The starting design was a 78-residue helical minibinder directed at the single-stranded DNA-binding protein of Mycolicibacillus koreensis.

Target sequence: MQAPASAPQYAAPAGVGGAHRGPAPQIGTMSSGGGSIPDAHFNKPLLFRINGVVRRTSNYEKDASGNKIEFDAPIVDYLVFDEAAGNIEEVRGVTIMQKNIRRDLVEKYVAGEQAVAAIATHHRNPESAYSNAAKVLRPLDDENTTYGAEWTISTLRDVAIDEYHWWDRG

Starting design: MRLADRAVDLLEEIKKKTPPSDELEELSDYVYNLLLDKQLEVEANPGDEAIERAFDEAAEETMAILRDFARRQEEAAQ

Here is the predicted structure of the unmutated complex.
């Protein structure tokens, strides 16, 4: 069963990446889970809409002078395509704080790409003697496509347009 | 057992006993990314004792940070 967005205005905003255009205004909706992608959304196809970027300060990472580093964090909406549960979940107004994931999304946004399809997963090298797992995004067309065999970028986009009205059909 | 494995085990125990929070998620992300960076450096430089030592030192540092976080959580619950 799809969960509708709680109280967002939806309207497919015009304008992506033009010199005199900014991203659509963020319409805040309180979401649970703070500024992160929760584990429950890992290993499933995700479609992000990147609405903007905010400046944040790290609580743990410091530069060579001992100052806490500052970084850009993306503000996103995203759809979770949960094949096992047979549903799609929309999450709105999340600031992504996870380092590798935020970096990738900000880079896409700066490059003018405001829609990104990916799978959040744990990076683990099975050949390494050390067990370590970092949270990362992998391409939807990665070899590990069993999570979204019918969820191509085109079908994710169609859902976002037709069911969630993220954009006008073009 | 490698010191980095002990650090990860400690992190995971804390995550089981602590309600989810933005600070805990940020701490978890910091620990995993730091240890991954050091692990890759060790793997790229096999036999380099200074790089191995830096990996162990990073693991010790993260365990100290984790213990401090756990102590602060316990004090806040009193």
């Amino acid at each position: 069963m799809q969960a509708p967005a709680s109280a967002p205005q939806y309207a497919a905003p015009a304008g992506v990446g033009g010199a005199h255009r900014g991203p659509a205004p963020q319409i805040g909706t309180m979401s649970s889970g703070g500024g992160s992608i929760p584990d429950a959304h890992f290993n499933k196809p995700l479609l992000f809409r990147i609405n903007g970027v905010v400046r944040r300060t790290s609580n743990y990472e410091k530069d060579a002078s001992g100052n806490k580093i500052e970084f850009d964090a993306p503000i996103v909406d995203y759809l979770v395509f949960d094949e096992a549960a047979g549903n799609i979940e929309e999450v709105r107004g999340v600031t992504i704080m996870q380092k590798n994931i935020r970096r990738d999304l900000v880079e896409k946004y700066v490059a003018g790409e405001q829609a990104v399809a990916a799978i959040a997963t744990h990076h683990r090298n099975p050949e390494s003697a050390y067990s370590n797992a970092a949270k990362v995004l992998r391409p939807l067309d990665d070899e590990n496509t069993t999570y979204g065999a019918e969820w191509t970028i085109s079908t994710l986009r169609d859902v976002a347009i037709d069911e969630y009205h993220w954009w006008d059909r073009g | 057992m490698r010191l980095a494995d002990r650090a990860v085990d400690l992190l995971e125990e804390i995550k089981k006993k602590t309600p989810p929070s933005d600070e805990l998620e940020e701490l978890s992300d910091y620990v995993y990314n730091l240890l991954l960076d050091k692990q890759l450096e060790v793997e790229a430089n096999p036999g380099d004792e200074a790089i191995e030592r830096a990996f162990d030192e990073a693991a010790e540092e993260t365990m100290a940070i984790l213990r401090d976080f756990a102590r602060r959580q316990e004090e806040a619950a009193q």

All structures and binding effects described here were predicted by computation, and none was measured experimentally.

Helix 2 of the binder supplied most of the interface. Its first turns, including E23, E26, L27 and Y30, gathered around target Y60, while binder E25 and D29 reached target Q98, K99 and K135. Its far end, together with residues near the N-terminus and F55 of helix 3, met the target loop bearing Y130. Each mutant was made from, and compared with, the best design so far, termed the parent.

## Mutant 1: L36->E

L36->E, in helix 2, was predicted to strengthen binding. The leucine had only grazed target N132 and A134, whereas the glutamate hydrogen-bonded to H123 and lay against S131. A polar side chain appeared better suited to this polar patch, and the edit was kept.

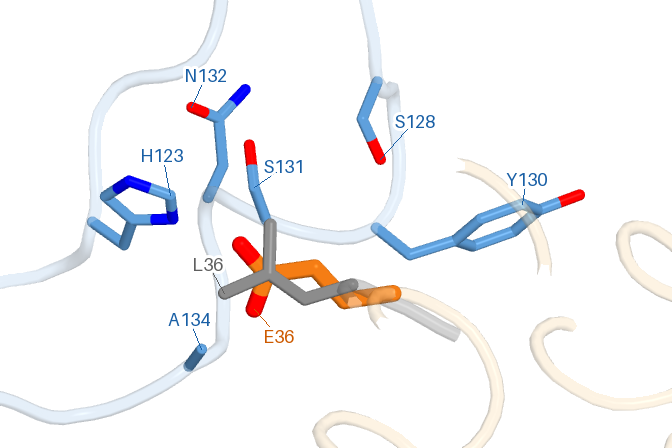
L36->E near target H123, S131, N132 and A134, with the old side chain in gray, the new one in orange and target residues in blue. Only one of the repeated predictions is pictured each time, with dashes for its possible hydrogen bonds; only those that persist from model to model count as bonds in the text.

## Mutant 2: E25->N/Q39->G

E25->N/Q39->G left predicted affinity about the same and was not adopted. Binder E25 had formed a salt bridge with target K135 and a hydrogen bond with Q98, and asparagine kept neither. Position 39 made little contact before or after. New interactions, from binder K15 to target D39 and from binder S28 to target K135, may have offset the losses.

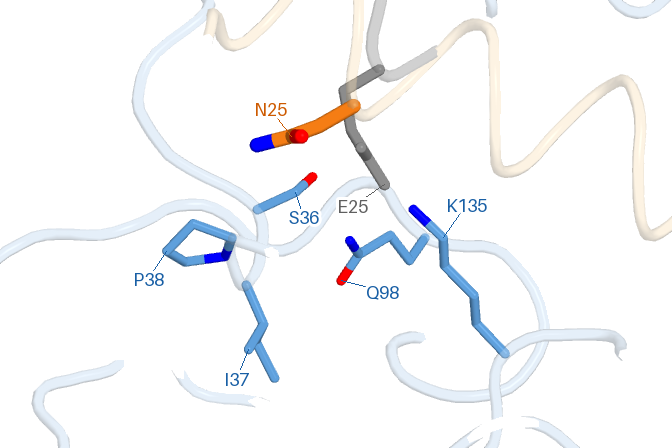
E25->N near target S36, Q98 and K135.

## Mutant 3: Q39->K

With Q39->K, predicted binding was essentially unchanged. The lysine rested on target Y130, which the glutamine had only brushed in the parent, but this brought no evident benefit. Q39 was retained.

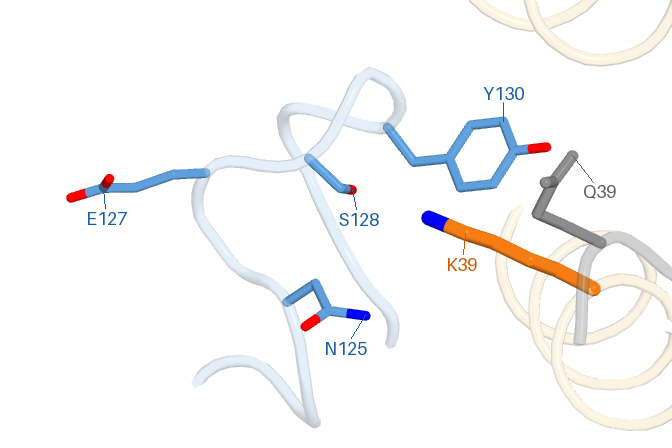
Q39->K beside target E127, S128 and Y130.

## Mutant 4: A4->L

A4->L, in helix 1, was far inferior by the score and was discarded. The alanine had sat against target Y130, while the leucine found no stable contact with the target. The space beside the ring probably accommodated a methyl group more readily than a bulky side chain.

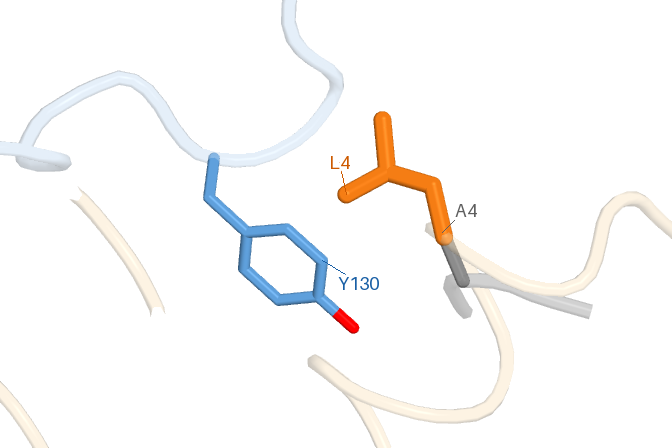
A4->L beside target Y130.

## Mutant 5: D29->E/E43->R

Predicted affinity was higher for D29->E/E43->R, which became the parent. Binder E29 preserved the aspartate's hydrogen bond to the backbone of target K99. At position 43, arginine replaced a negative charge close to target E127 and hydrogen-bonded to that residue's backbone. Binder E36 also switched its hydrogen bond from target H123 to N125. Relief of charge repulsion plausibly helped, but neither edit was tested alone.

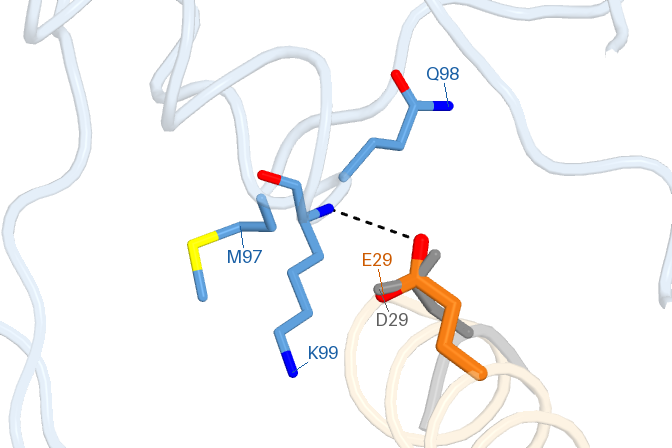
D29->E near target M97, Q98 and K99.

## Mutant 6: S28->K

S28->K was superior by the score and was carried forward. Its own contacts did not explain the gain: the serine had lightly touched target N132, and the lysine lay near the like-charged target K135. The benefit may have been indirect, since binder D22 gained a salt bridge with target R56, and binder E23 and E25 settled against target N59 and M97, respectively.

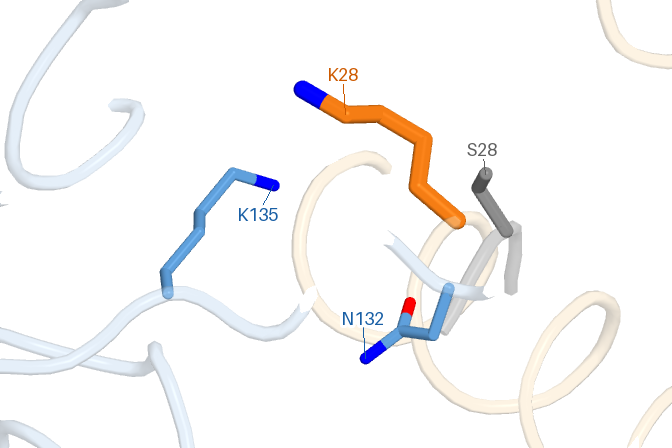
S28->K near target N132 and K135.

## Mutant 7: E25->D

E25->D was predicted to weaken binding greatly, so the parent was kept. Although it carried the same charge, the shorter aspartate lost the salt bridge to target K135 and the hydrogen bond to Q98. The bridge from binder D22 to target R56 also disappeared. Reach seemed to matter in this parent, although the similarly short asparagine had been tolerated in the different background of mutant 2.

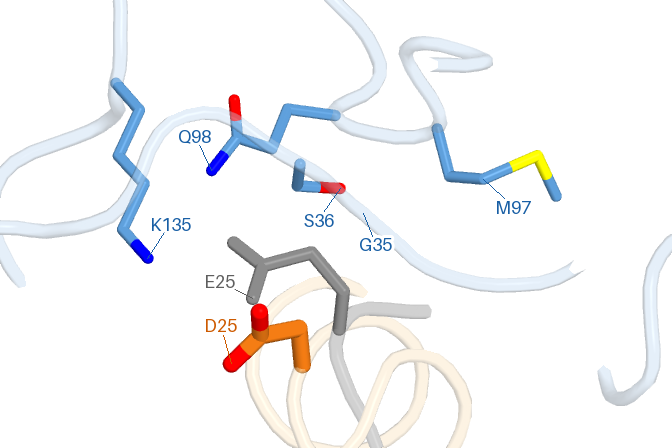
E25->D among target S36, M97, Q98 and K135.

## Mutant 8: E29->I

Predicted binding was much weaker with E29->I, which was dropped. The glutamate had lain along target Q98 and hydrogen-bonded to the K99 backbone. Isoleucine, whose side chain cannot form such a bond, made only glancing contacts, and binder E25 lost its hydrogen bond to target Q98 as well.

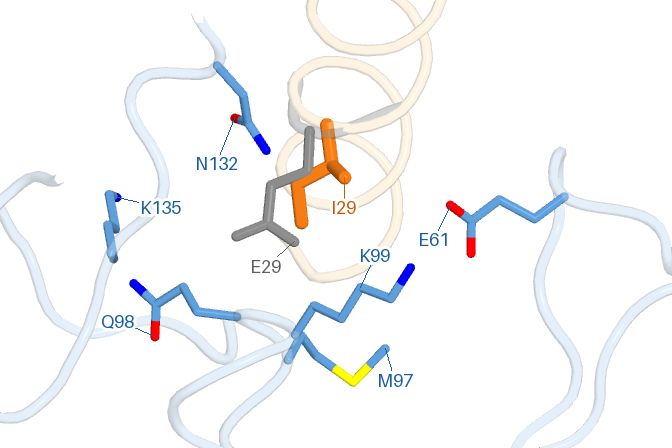
E29->I near target M97, Q98, K99 and N132.

## Mutant 9: S21->G/E29->R

S21->G/E29->R gave much lower predicted affinity and was not kept. The arginine touched target K99 without the backbone hydrogen bond and brought a positive charge near target R102. Glycine, in the loop before helix 2, gave up the serine's faint contacts with target G33 to G35. The charge reversal was a plausible cause, though added loop flexibility could not be excluded.

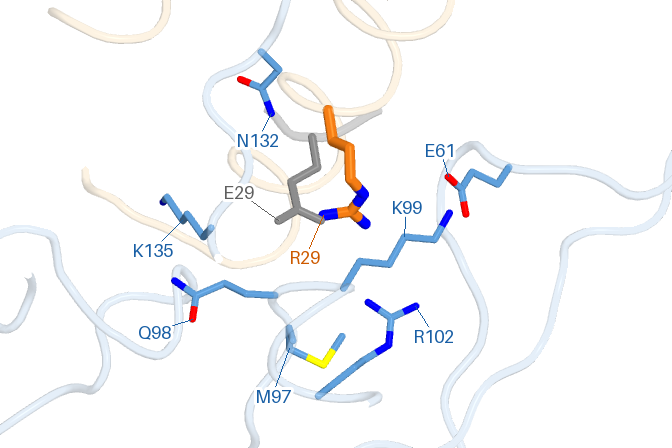
E29->R near target Q98, K99 and R102.

## Mutant 10: S21->D/E26->N

By the score, S21->D/E26->N was far inferior, and the parent remained. The mutant could not be placed reliably on the target, so its contacts were unknown. In the parent, E26 had hydrogen-bonded to both the side chain and backbone of target N59 while lying against Y60 and M97. A shorter, neutral residue may have disrupted this network, but the edit at position 21 could also have contributed.

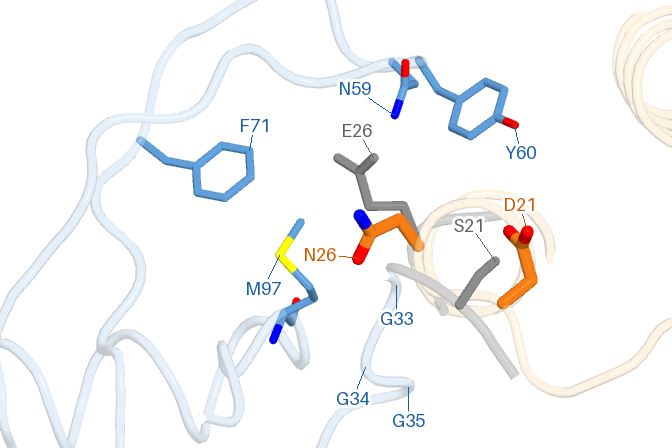
S21->D/E26->N laid onto the parent's pose, near target G33 to G35, N59, Y60 and M97.

## Mutant 11: S21->H

S21->H made no appreciable difference to predicted binding and was not adopted. Like the serine, the histidine only skimmed target G34 and G35, suggesting that this glycine-rich loop offered a larger side chain little to hold.

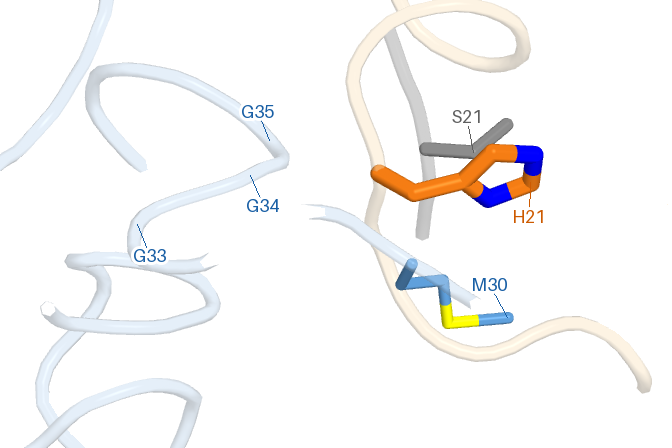
S21->H near target M30, G33, G34 and G35.

## Mutant 12: A4->W/E26->S

A4->W/E26->S was predicted to weaken binding sharply and was discarded. No dependable binding mode emerged. Tryptophan may have crowded target Y130 where alanine had fitted, and serine was probably too short to reproduce the glutamate's bonds to target N59. Either edit could have been responsible.

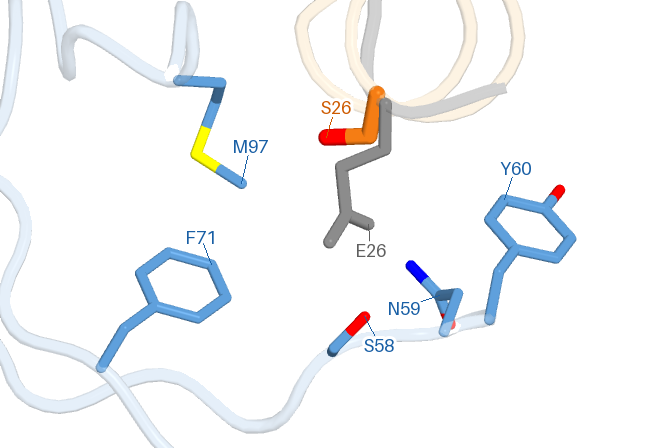
E26->S laid onto the parent's pose, near target N59, Y60 and M97.

## Mutant 13: F55->Y

F55->Y was roughly level with the parent by the score and was not carried forward. The phenylalanine had leaned on target Y130, and the tyrosine hydrogen-bonded to it. Binder E36 and Q39 gained contacts with target S128, but binder A4 lost its packing and D5 its hydrogen bond with target Y130. The gains and losses apparently cancelled.

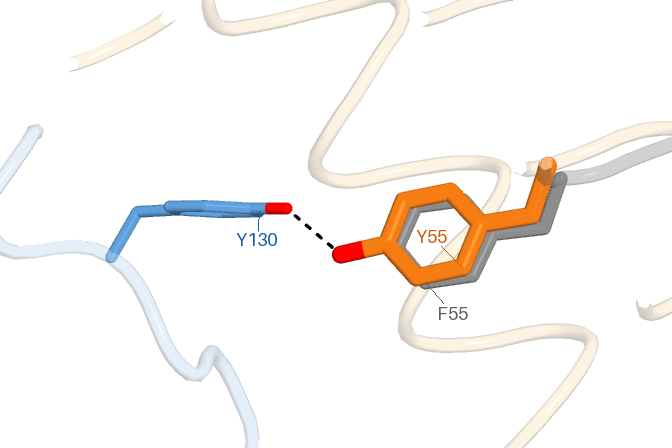
F55->Y beside target Y130.

## Mutant 14: E29->W

For E29->W, predicted affinity was far lower, and E29 was retained. The indole lay against target N132 and A134 instead of Q98, and the bond to the K99 backbone was gone. Binder E25 again lost its hydrogen bond to target Q98. The new packing seemed a poor substitute for these polar contacts.

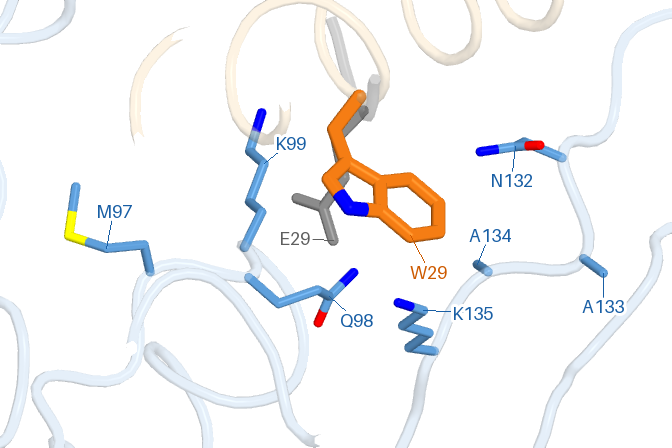
E29->W near target Q98, K99, N132 and A134.

## Mutant 15: E25->N/E29->D

E25->N/E29->D showed much weaker predicted binding and was not kept. Binder N25 retained only a marginal contact with target S36, and binder D29 hydrogen-bonded to target N132 rather than K99. Binder D22 also lost its salt bridge with target R56. N25 and D29 had coexisted without penalty in mutant 2, so the need for longer side chains probably depended on the surrounding sequence.

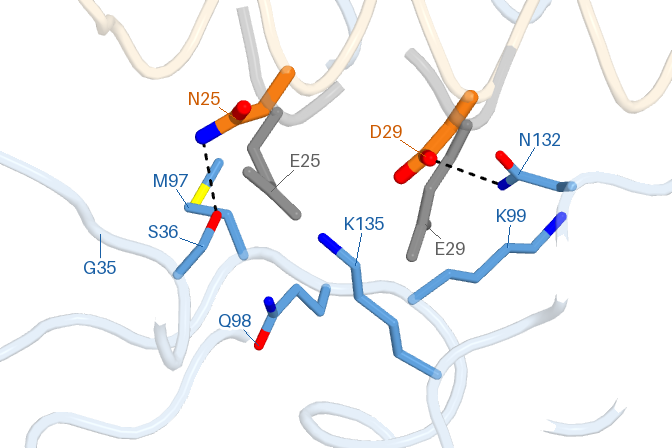
E25->N/E29->D near target S36, Q98, K99, N132 and K135.

## Final design and target preferences

The best design was mutant 6, which carried L36->E/D29->E/E43->R/S28->K and was far superior to the starting design by the score.

Final design: MRLADRAVDLLEEIKKKTPPSDELEELKEYVYNLLEDKQLEVRANPGDEAIERAFDEAAEETMAILRDFARRQEEAAQ

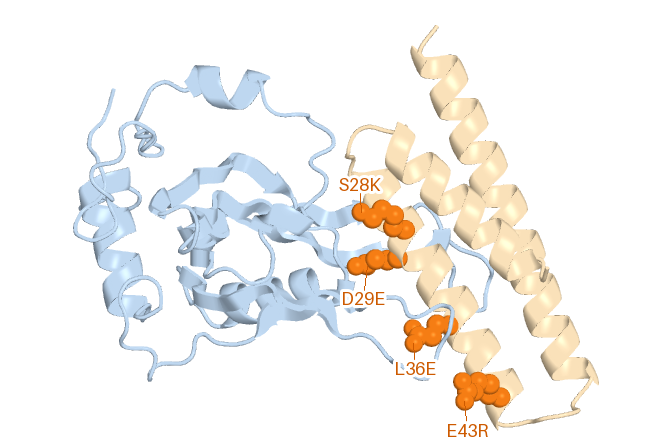
The final complex, with the target in pale blue, the binder in pale orange and side chains that differ from the start as orange spheres.

The predictions favored a helix presenting long polar side chains to the target's loops. Glutamate was preferred at binder position 25, reaching target Q98 and K135, at 29, bonding to the target K99 backbone, and at 36, engaging the target loop from N125 to N132. Binder E26, bonded to target N59, also appeared important, though it was never edited alone. Arginine at 43, facing target E127, was favored as part of a pair of edits, and lysine at 28 seemed to help indirectly.

Two target tyrosines organized the modelled packing: Y60 against binder L27, Y30 and I65, and Y130 against binder A4, V8, Y32, L35 and F55. Positions 21, 39 and 55 tolerated some substitutions without gain. The predictions disfavored bulk at position 4, hydrophobic or probably positive side chains at 29, and, in the final background, shorter replacements for the glutamates at 25 and probably 26.